The target is epoxyqueuosine reductase QueH: MAPKLLLHGCCAHCTAYSFKYWQEQGFAVSVYWYNPNIHPFMEHQSRLEAMRKLSAEMGFELITEPSYHMAEYFKNVSANVDGRCRICFDMRLGQTAAYAAGHGYEYFSSSLFISPHQKHQDAVCSAEALAKETGVRFAYADLRKRYSDSRHITKPLDLYRQQYCGCVYSEYERFGKPNSPA

The starting antibody Fv, with VH and VL each numbered sequentially: VH: EVQLLESGGGLVQPGGSLRLSCAASGFTFSAYEMSWVRQAPGKGLEWVSDISYSGYTIYYADSVKGRFTISRDNSKNTLYLQMNSLRAEDTAVYYCARDRGLWSGYDFDYWGQGTTVTVSS VL: QAVLTQPASLSASPGASASLTCTLRSGINVGTYRIYWYQQKPGSPPQYLLRYRSDSDKQQGSGVPSRFSGSKDASANAGILLISGLQSEDEADYYCMIWYSKAYVFGGGTKLTVL

The predicted pose of the binder on its target:
């Protein structure tokens, strides 16, 4: 039996190649959607719909957390907005590792590790700590130089194109400053 | 075959410093977490510190926090422990232990032979 | 209050079974922890024996005989190392270990004597 890997999917555009990579490494891969960091709710739904389309196209199992958990996100980050990225990684990867531990996945990883726009070392540190806490192995590969391969897969699918990292803090940082494109 | 070889132990006065090294071979060192575990004469095992394969995540036992620094050089397959402000209770055999890996391995599944640190006036 | 408690010594006869306990402190539930077991003979480093959380989440160390096995006693809040068919070479110190509160914690060890 191929070892089971639970892949946190941060978005469809990062997941496409990440899924293919781990499948090619011999894993039985399921994709896990838990992204309480994406706001507002309609943006979260647009990104989730893009992931559902990708799942249908690539044939992977997509597991979704039934609750959005937006309120918990803000509770955890509001006292430290400047340091929020580590908290965000802890929430998303923590839920993924916990689901993996409870459902017979020996491994977990994330499509976060293909993104050239994420704080890569903070995400690795978060995943390493969670692997130790849960006993689930963290399957690591630095895929940042393969982001274009993921876009090659998703461009023909005409999926929803996100315009900011995900949270309202990142939306404001991109669009709300003087001289920002409107 | 997995091999772990510690070095750098010796006799040192209280307040002194030592640096321990552990040379690793027979496995992909950069794919494994590594720990130091010590054993005082006639006593049980006491974990000292752990460092992740990437070096990004580090843990220390409360008894050594602020005095000991774990590090690794993946290009040299070597684990280090810098021990400062040494105390008599730090006297022990210090073992290098391989921890869990990315793909295989289990917590402390291989141990070195140890290096002895003696802290006395 | 020690996190893990092991009896200091245990004696058993060749061919019999020994049941080594590793009791977790009150307030720490044995059911959720992976319990690691190590053997140490005089003058030698410890050697990994096995880990146990449940029958579906366990692992035997490389070359460790099947007569060594792990289990738990939930009513005693304890991990158990069972050694069946005791042999003279099983005389050693045995340590349990868990990851707890961002630290590896060892028990105090049990000296097993095979008489």
């Amino acid at each position: 039996m191929a070892p089971k890997l639970l892949l946190h999917g941060c978005c469809a555009h990062c997941t496409a190649y990440s899924f293919k990579y781990w499948q090619e490494q011999g894993f039985a891969v399921s994709v896990y959607w838990y992204n309480p960091n994406i706001h507002p709710f309609m943006e979260h739904q647009s990104r989730l719909e893009a992931m559902r389309k990708l799942s249908a196209e690539m044939g992977f199992e997509l597991i979704t957390e039934p609750s959005y958990h937006m309120a918990e996100y803000f509770k955890n980050v509001s006292a430290n907005v400047d340091g929020r990225c580590r908290i965000c990684f802890d929430m998303r990867l923590g839920q993924t590792a916990a689901y993996a531990a409870g459902h017979g996945y020996e491994y977990f990883s994330s499509s976060l590790f293909i993104s050239p726009h994420q704080k890569h070392q903070d995400a690795v540190c978060s995943a390493e700590a969670l692997a130790k806490e849960t006993g689930v192995r963290f399957a690591y590969a630095d895929l940042r130089k393969r982001y274009s391969d993921s876009r090659h897969i998703t461009k023909p699918l005409d999926l929803y194109r996100q315009q900011y990292c995900g949270c309202v803090y990142s939306e404001y940082e991109r669009f709300g400053k003087p001289n920002s494109p409107a | 075959e997995v091999q772990l070889l510690e070095s750098g132990g010796g006799l040192v006065q209280p307040g002194g410093s030592l640096r321990l090294s552990c040379a690793a071979s027979g496995f992909t060192f950069s794919a494994y977490e590594m720990s130091w575990v010590r054993q005082a004469p006639g006593k049980g095992l006491e974990w000292v510190s752990d460092i992740s394969y990437s070096g990004y995540t580090i843990y220390y036992a409360d008894s050594v926090k602020g005095r000991f620094t774990i590090s690794r050089d993946n290009s040299k397959n070597t684990l280090y422990l810098q021990m400062n402000s040494l105390r008599a209770e730090d006297t022990a055999v210090y073992y290098c232990a391989r921890d869990r890996g990315l793909w295989s391995g289990y917590d402390f599944d291989y141990w070195g032979q140890g290096t002895t640190v003696t802290v006395s006036s | 209050q020690a996190v893990l408690t092991q009896p200091a010594s245990l004696s058993a006869s060749p061919g019999a079974s020994a049941s080594l306990t590793c009791t977790l402190r009150s307030g720490i539930n044995v059911g959720t922890y992976r319990i690691y077991w190590y053997q140490q003979k005089p003058g030698s480093p410890p050697q990994y024996l096995l880990r146990y959380r449940s029958d579906s989440d366990k692992q035997q160390g490389s070359g460790v005989p099947s007569r060594f096995s792990g289990s738990k006693d939930a009513s005693a809040n304890a991990g158990i190392l069972l050694i069946s068919g005791l042999q003279s070479e099983d005389e050693a110190d045995y340590y349990c270990m868990i990851w707890y509160s961002k630290a590896y914690v060892f028990g105090g060890g049990t000296k097993l004597t095979v008489l």

Nothing here is measured in a lab: every structure and every outcome is a computed prediction.

Following VH S52R and VL R53F, the target is predicted to be bound far worse than by the starting design, which remains the running best. VH S52 hydrogen-bonds to target E128 and sits snugly against it, while VL R53 only grazes target A101. The variant cannot be placed reliably. Arginine may be too large here despite its complementary charge, though the swaps are not separated.

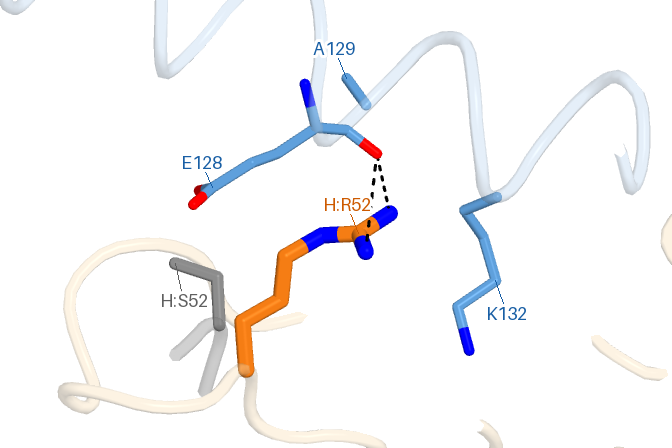
VH S52R near target E128, A129 and K132, with the old side chain gray, the new one orange and target residues blue. Here and below, any dashes link polar atoms that lie close in one sampled model; only those that persist from model to model count as bonds in the text.

VH Y56W with VL R53K vs. the running best, on predicted binding: advantage to the variant, and both swaps carry forward. VH W56 still lies against target Q121 and V124 but gives up the tyrosine's hydrogen bond to Q121 and its contact with C125. VL K53 makes no lasting contact. The broader ring may suit this helix, but the contacts, mostly losses, do not explain the gain.

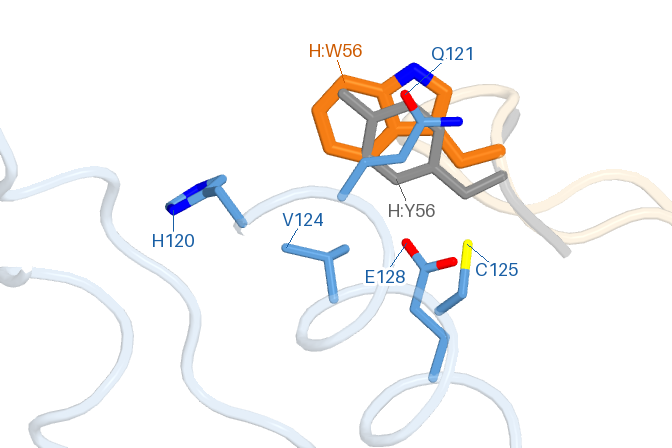
VH Y56W with target H120, Q121, V124, C125 and E128.

Comment on VH S54H with VH D99Y: seems to hurt predicted binding badly, so neither is kept. VH S54 hydrogen-bonds to target E128, and VH D99 forms a salt bridge with target K132. With rings replacing both, no dependable pose emerges. Crowding or the lost charge could be responsible.

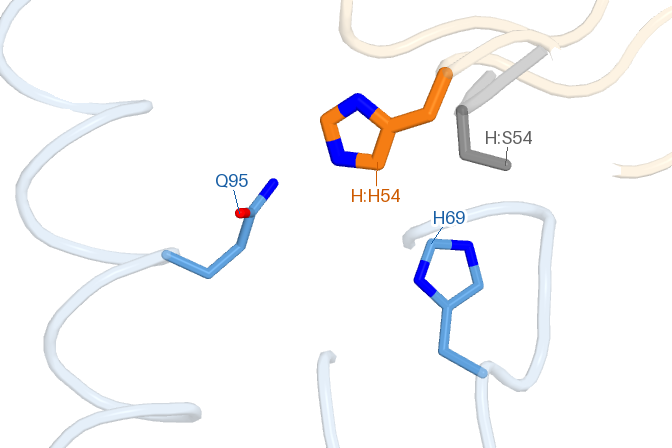
VH S54H with target H69 and Q95, the old binder overlaid on the new pose.

In this binder, VH A31K with VH Y53S slightly boosts predicted binding, giving a new running best. VH position 31 has no stable contact before or after. VH Y53 rests against target E128, which the serine only brushes, so that ring appears dispensable. The contacts offer no reason for the gain.

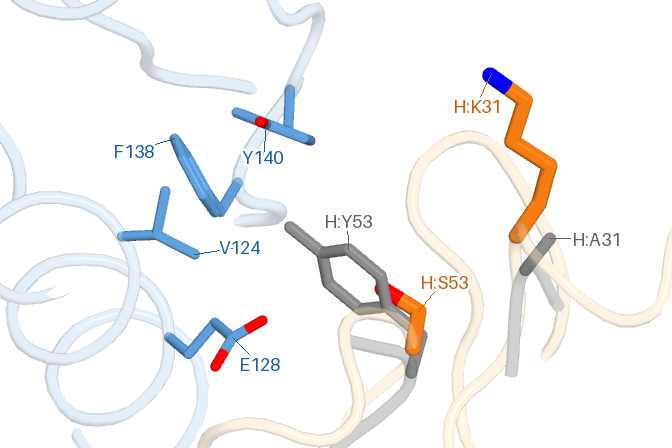
VH Y53S and VH A31K with target V124, E128, F138 and Y140.

Following VH L102Y and VH Y106D, the target is expected to be bound worse than by the running best, and both swaps are dropped. VH L102 leans on target Y140; the tyrosine also reaches target F138 and hydrogen-bonds to E128, while VH D106 gains a salt bridge to target R137. However, VH G101 loses its backbone hydrogen bond to that arginine, and VH T57 its packing against target E128. The new contacts may come at the expense of how the loops sit.

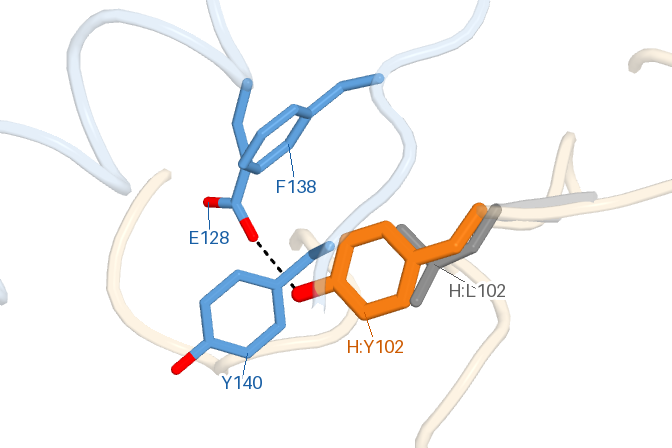
VH L102Y with target E128, F138 and Y140.

VH K31H vs. the running best, on modelled binding: a slight advantage to the variant, which takes over. Neither side chain holds a target contact. VH W103 gains packing against target A139, so any benefit is probably indirect.

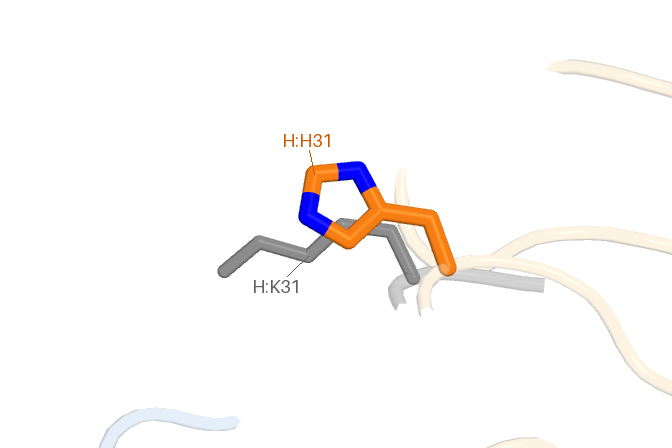
VH K31H, with no target residue close enough to draw.

Comment on VH Y106Q: seems not to matter for predicted binding, and the tyrosine stays. Both side chains merely skim target R137, suggesting that this position needs no ring. VH W103 loses its contact with target F27 at no evident cost.

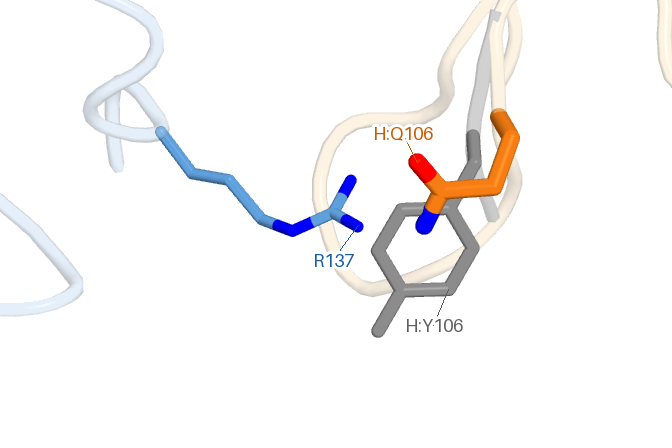
VH Y106Q with target R137.

In this binder, VH G101I with VH L102F sharply reduces predicted binding and is discarded. The VH G101 backbone hydrogen-bonds to target R137, and VH L102 lightly touches target Y107, R137, F138 and Y140. The variant's pose is uncertain. A branched side chain may prevent a loop shape that glycine allows, although the new ring could also interfere.

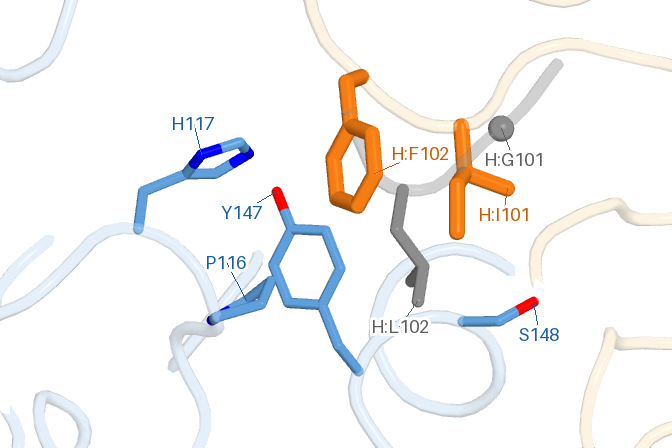
VH G101I and VH L102F with target P116, H117, Y147 and S148, the old binder overlaid on the new pose.

Following VH S104K, VH Y106E and VL D57N, the target is predicted to be bound about as well as by the running best, which stands. VH position 104 keeps its hydrogen bond to target R137, as suits a bond made through the backbone. VH E106 adds a salt bridge to that arginine, but VH R100 also brings its positive charge close, perhaps offsetting it. VL position 57 has no settled contact either way.

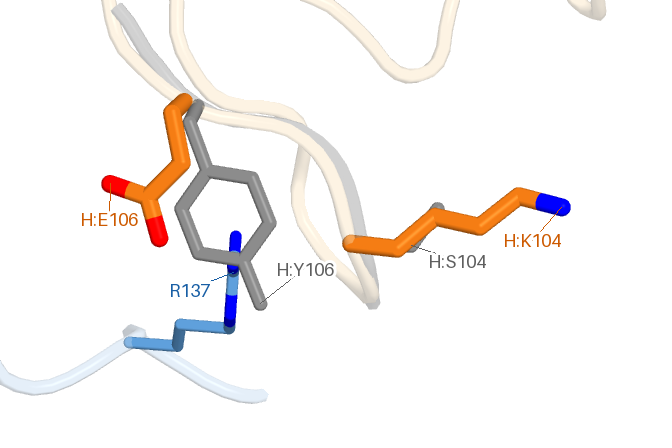
VH S104K and VH Y106E with target R137.

VH H31D with VL K102S vs. the running best, on computed binding: a slight advantage to the variant, and both are adopted. Neither position steadily engages the target before or after. The binder becomes more negative, but no contact accounts for the gain.

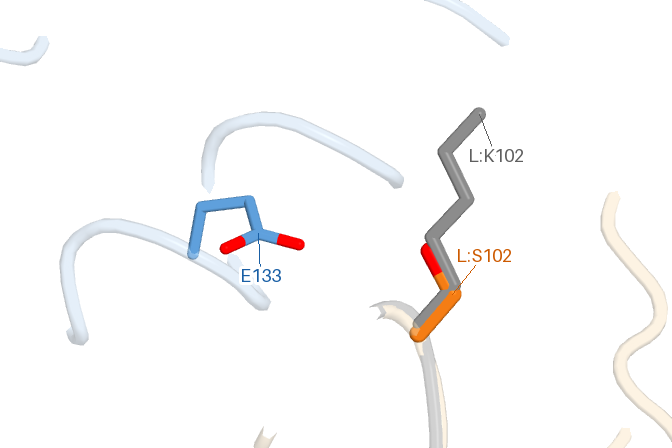
VL K102S with target E133.

Comment on VH D31A, VL D57N and VL S102K: together they seem not to matter for predicted binding, and none is kept. All three positions lack stable contacts. VH R100 trades packing against target K132 for contacts with target G135, which suggests that it has more than one acceptable placement.

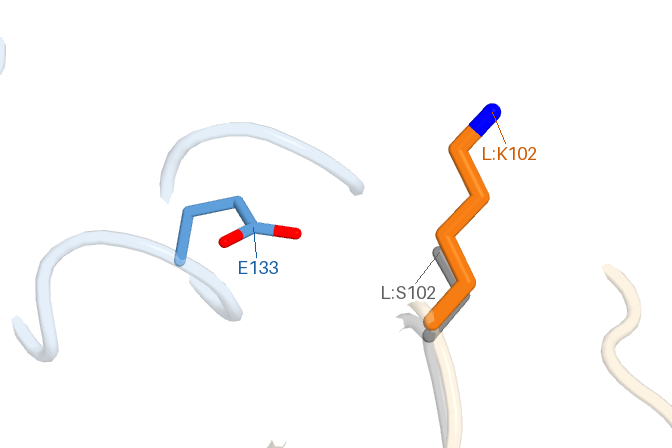
VL S102K with target E133.

In this binder, combining VH E33W, VH D50W and VH L102E greatly reduces predicted binding, so the running best stands. VH E33 and D50 both form salt bridges with target K132, and the variant has no trustworthy pose. Filling the lysine's acidic pocket with two bulky, neutral rings is a likely cause, though charging the lightly contacting VH position 102 may contribute.

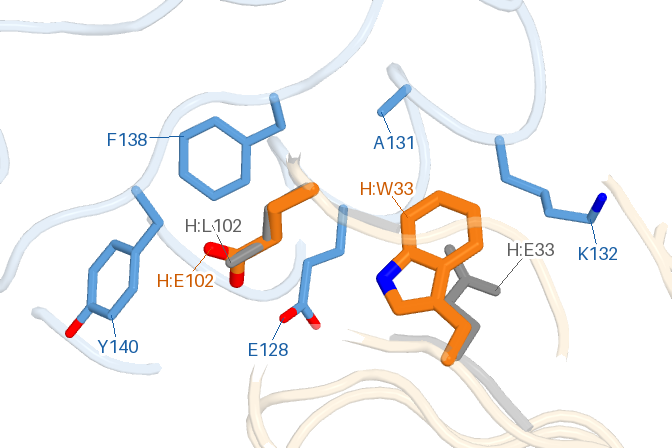
VH L102E and VH E33W with target E128, A131, K132, F138 and Y140.

Following VH E33Y, VH R100Q, VH L102M and VL W99Q, the target is expected to be bound far worse than by the running best, and the set is rejected. Three of the replaced residues meet target K132: VH E33 by a salt bridge, VH R100 by packing and a bond to its backbone, and VL W99 by packing. The variant cannot be positioned with confidence, plausibly because that enclosure is dismantled, but no single swap can be blamed.

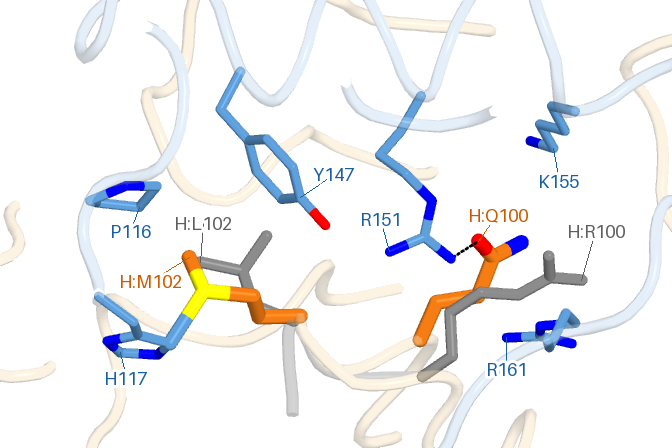
VH R100Q and VH L102M with target P116, H117, Y147, R151, K155 and R161, the old binder overlaid on the new pose.

VH S104K and Y106E plus VL T32K, D57N and S102K vs. the running best, on predicted binding: a slight advantage to the variant, and all carry forward. VH K104 retains the backbone bond to target R137, which VH E106 only grazes; the VL swaps make no steady contact. VH R100 shifts from target K132 to G135, possibly easing repulsion with the lysine. VL R34 gains a bond to that lysine's backbone, while VH D99 loses its salt bridge. Which swap helps is unresolved.

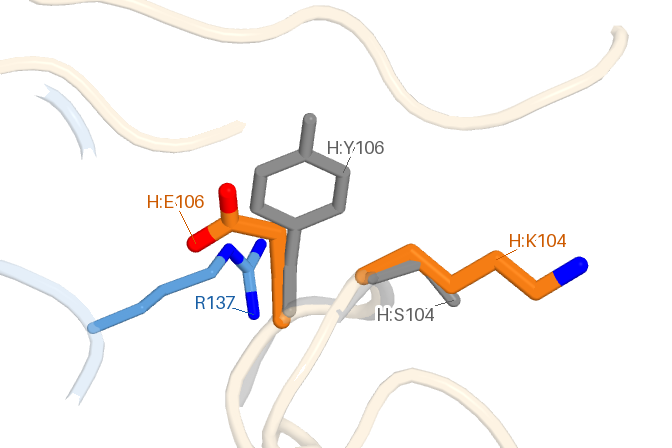
VH S104K and VH Y106E beside target R137.

Comment on VH L102Y with VH K104S: seems to hurt modelled binding severely, and the pair is dropped. VH S104 keeps the backbone bond and has served in earlier running bests, so suspicion falls on the tyrosine. It again presses against target F138 and Y140, and VH T57 again loses packing against target E128. VH R100 also lets go of target G135. The ring may wedge the interface into a poorer fit.

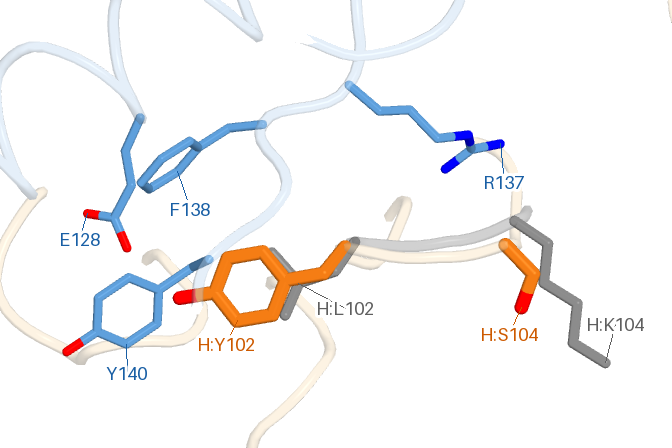
VH L102Y and VH K104S with target E128, R137, F138 and Y140.

In this binder, combining VH S54T, VH L102I and VH K104S does not appreciably alter predicted binding, and the running best stays. VH T54 preserves the hydrogen bond to target E128 and adds packing against target Y140. VH I102 touches the target lightly, like leucine, and VH S104 holds the backbone bond. The VH D99 salt bridge to target K132 returns, with no net benefit.

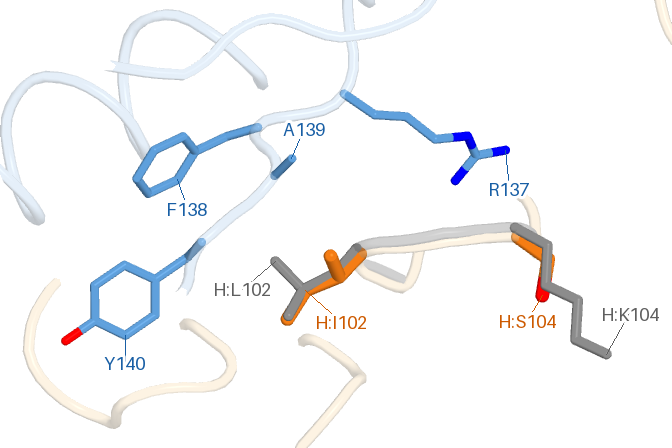
VH L102I and VH K104S with target R137, F138, A139 and Y140.

Following VH S30K, VH S54T and VH K104S, the target is predicted to be bound slightly better than by the running best, and all are kept. VH T54 again bonds to target E128 and reaches Y140, presumably helped by its extra methyl group. VH S104 keeps its bond to target R137, and VH position 30 has no stable contact. The preceding tie shares two of these swaps, so the edge may come from VH K30 or from retaining VH L102.

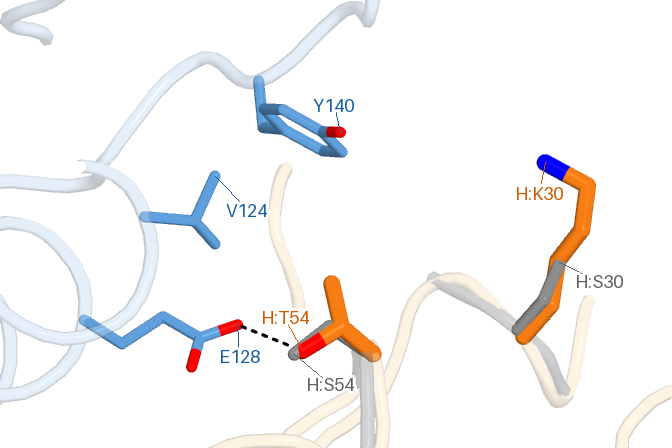
VH S54T and VH S30K with target V124, E128 and Y140.

This variant is the overall best, with a confidently modelled interface and far better predicted binding than the start. It carries VH S30K, A31D, Y53S, S54T, Y56W and Y106E, with VL T32K, R53K and D57N.

Its sequence: VH: EVQLLESGGGLVQPGGSLRLSCAASGFTFKDYEMSWVRQAPGKGLEWVSDISSTGWTIYYADSVKGRFTISRDNSKNTLYLQMNSLRAEDTAVYYCARDRGLWSGEDFDYWGQGTTVTVSS VL: QAVLTQPASLSASPGASASLTCTLRSGINVGKYRIYWYQQKPGSPPQYLLRYKSDSNKQQGSGVPSRFSGSKDASANAGILLISGLQSEDEADYYCMIWYSKAYVFGGGTKLTVL

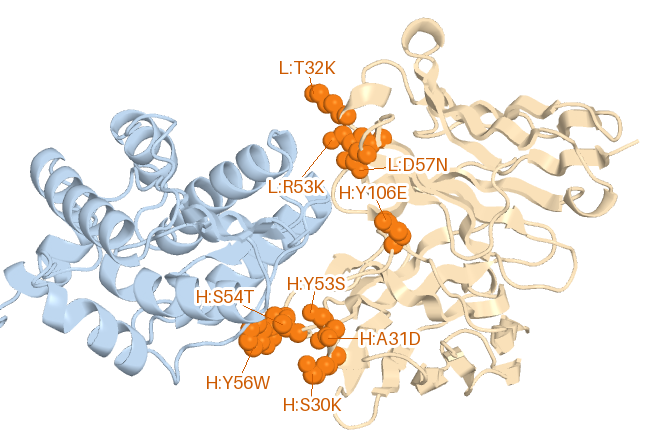
The whole final complex, target pale blue and binder pale orange, with side chains that differ from the start as orange spheres.

The predictions favor a binder that surrounds target K132 with acids at VH 33, 50 and 99 and aromatic rings at VH 59, VL 99 and VL 104. For target E128 they favor small hydroxyl side chains at VH 52, 54 and 57, with tryptophan at VH 56 covering target H120, Q121 and V124. VH W103 lies against target W22, F27, Y107 and A139, while the backbones of VH G101, S104 and G105 hold target R137. Leucine or isoleucine suits VH 102, and VH 31, 104 and 106 tolerate variety.

On evidence from combined swaps, the predictions disfavor bulk at VH 52, 54 and 101, rings at VH 102, and aromatic replacements for the acids around target K132. They favor preserving this fit over simply adding contacts.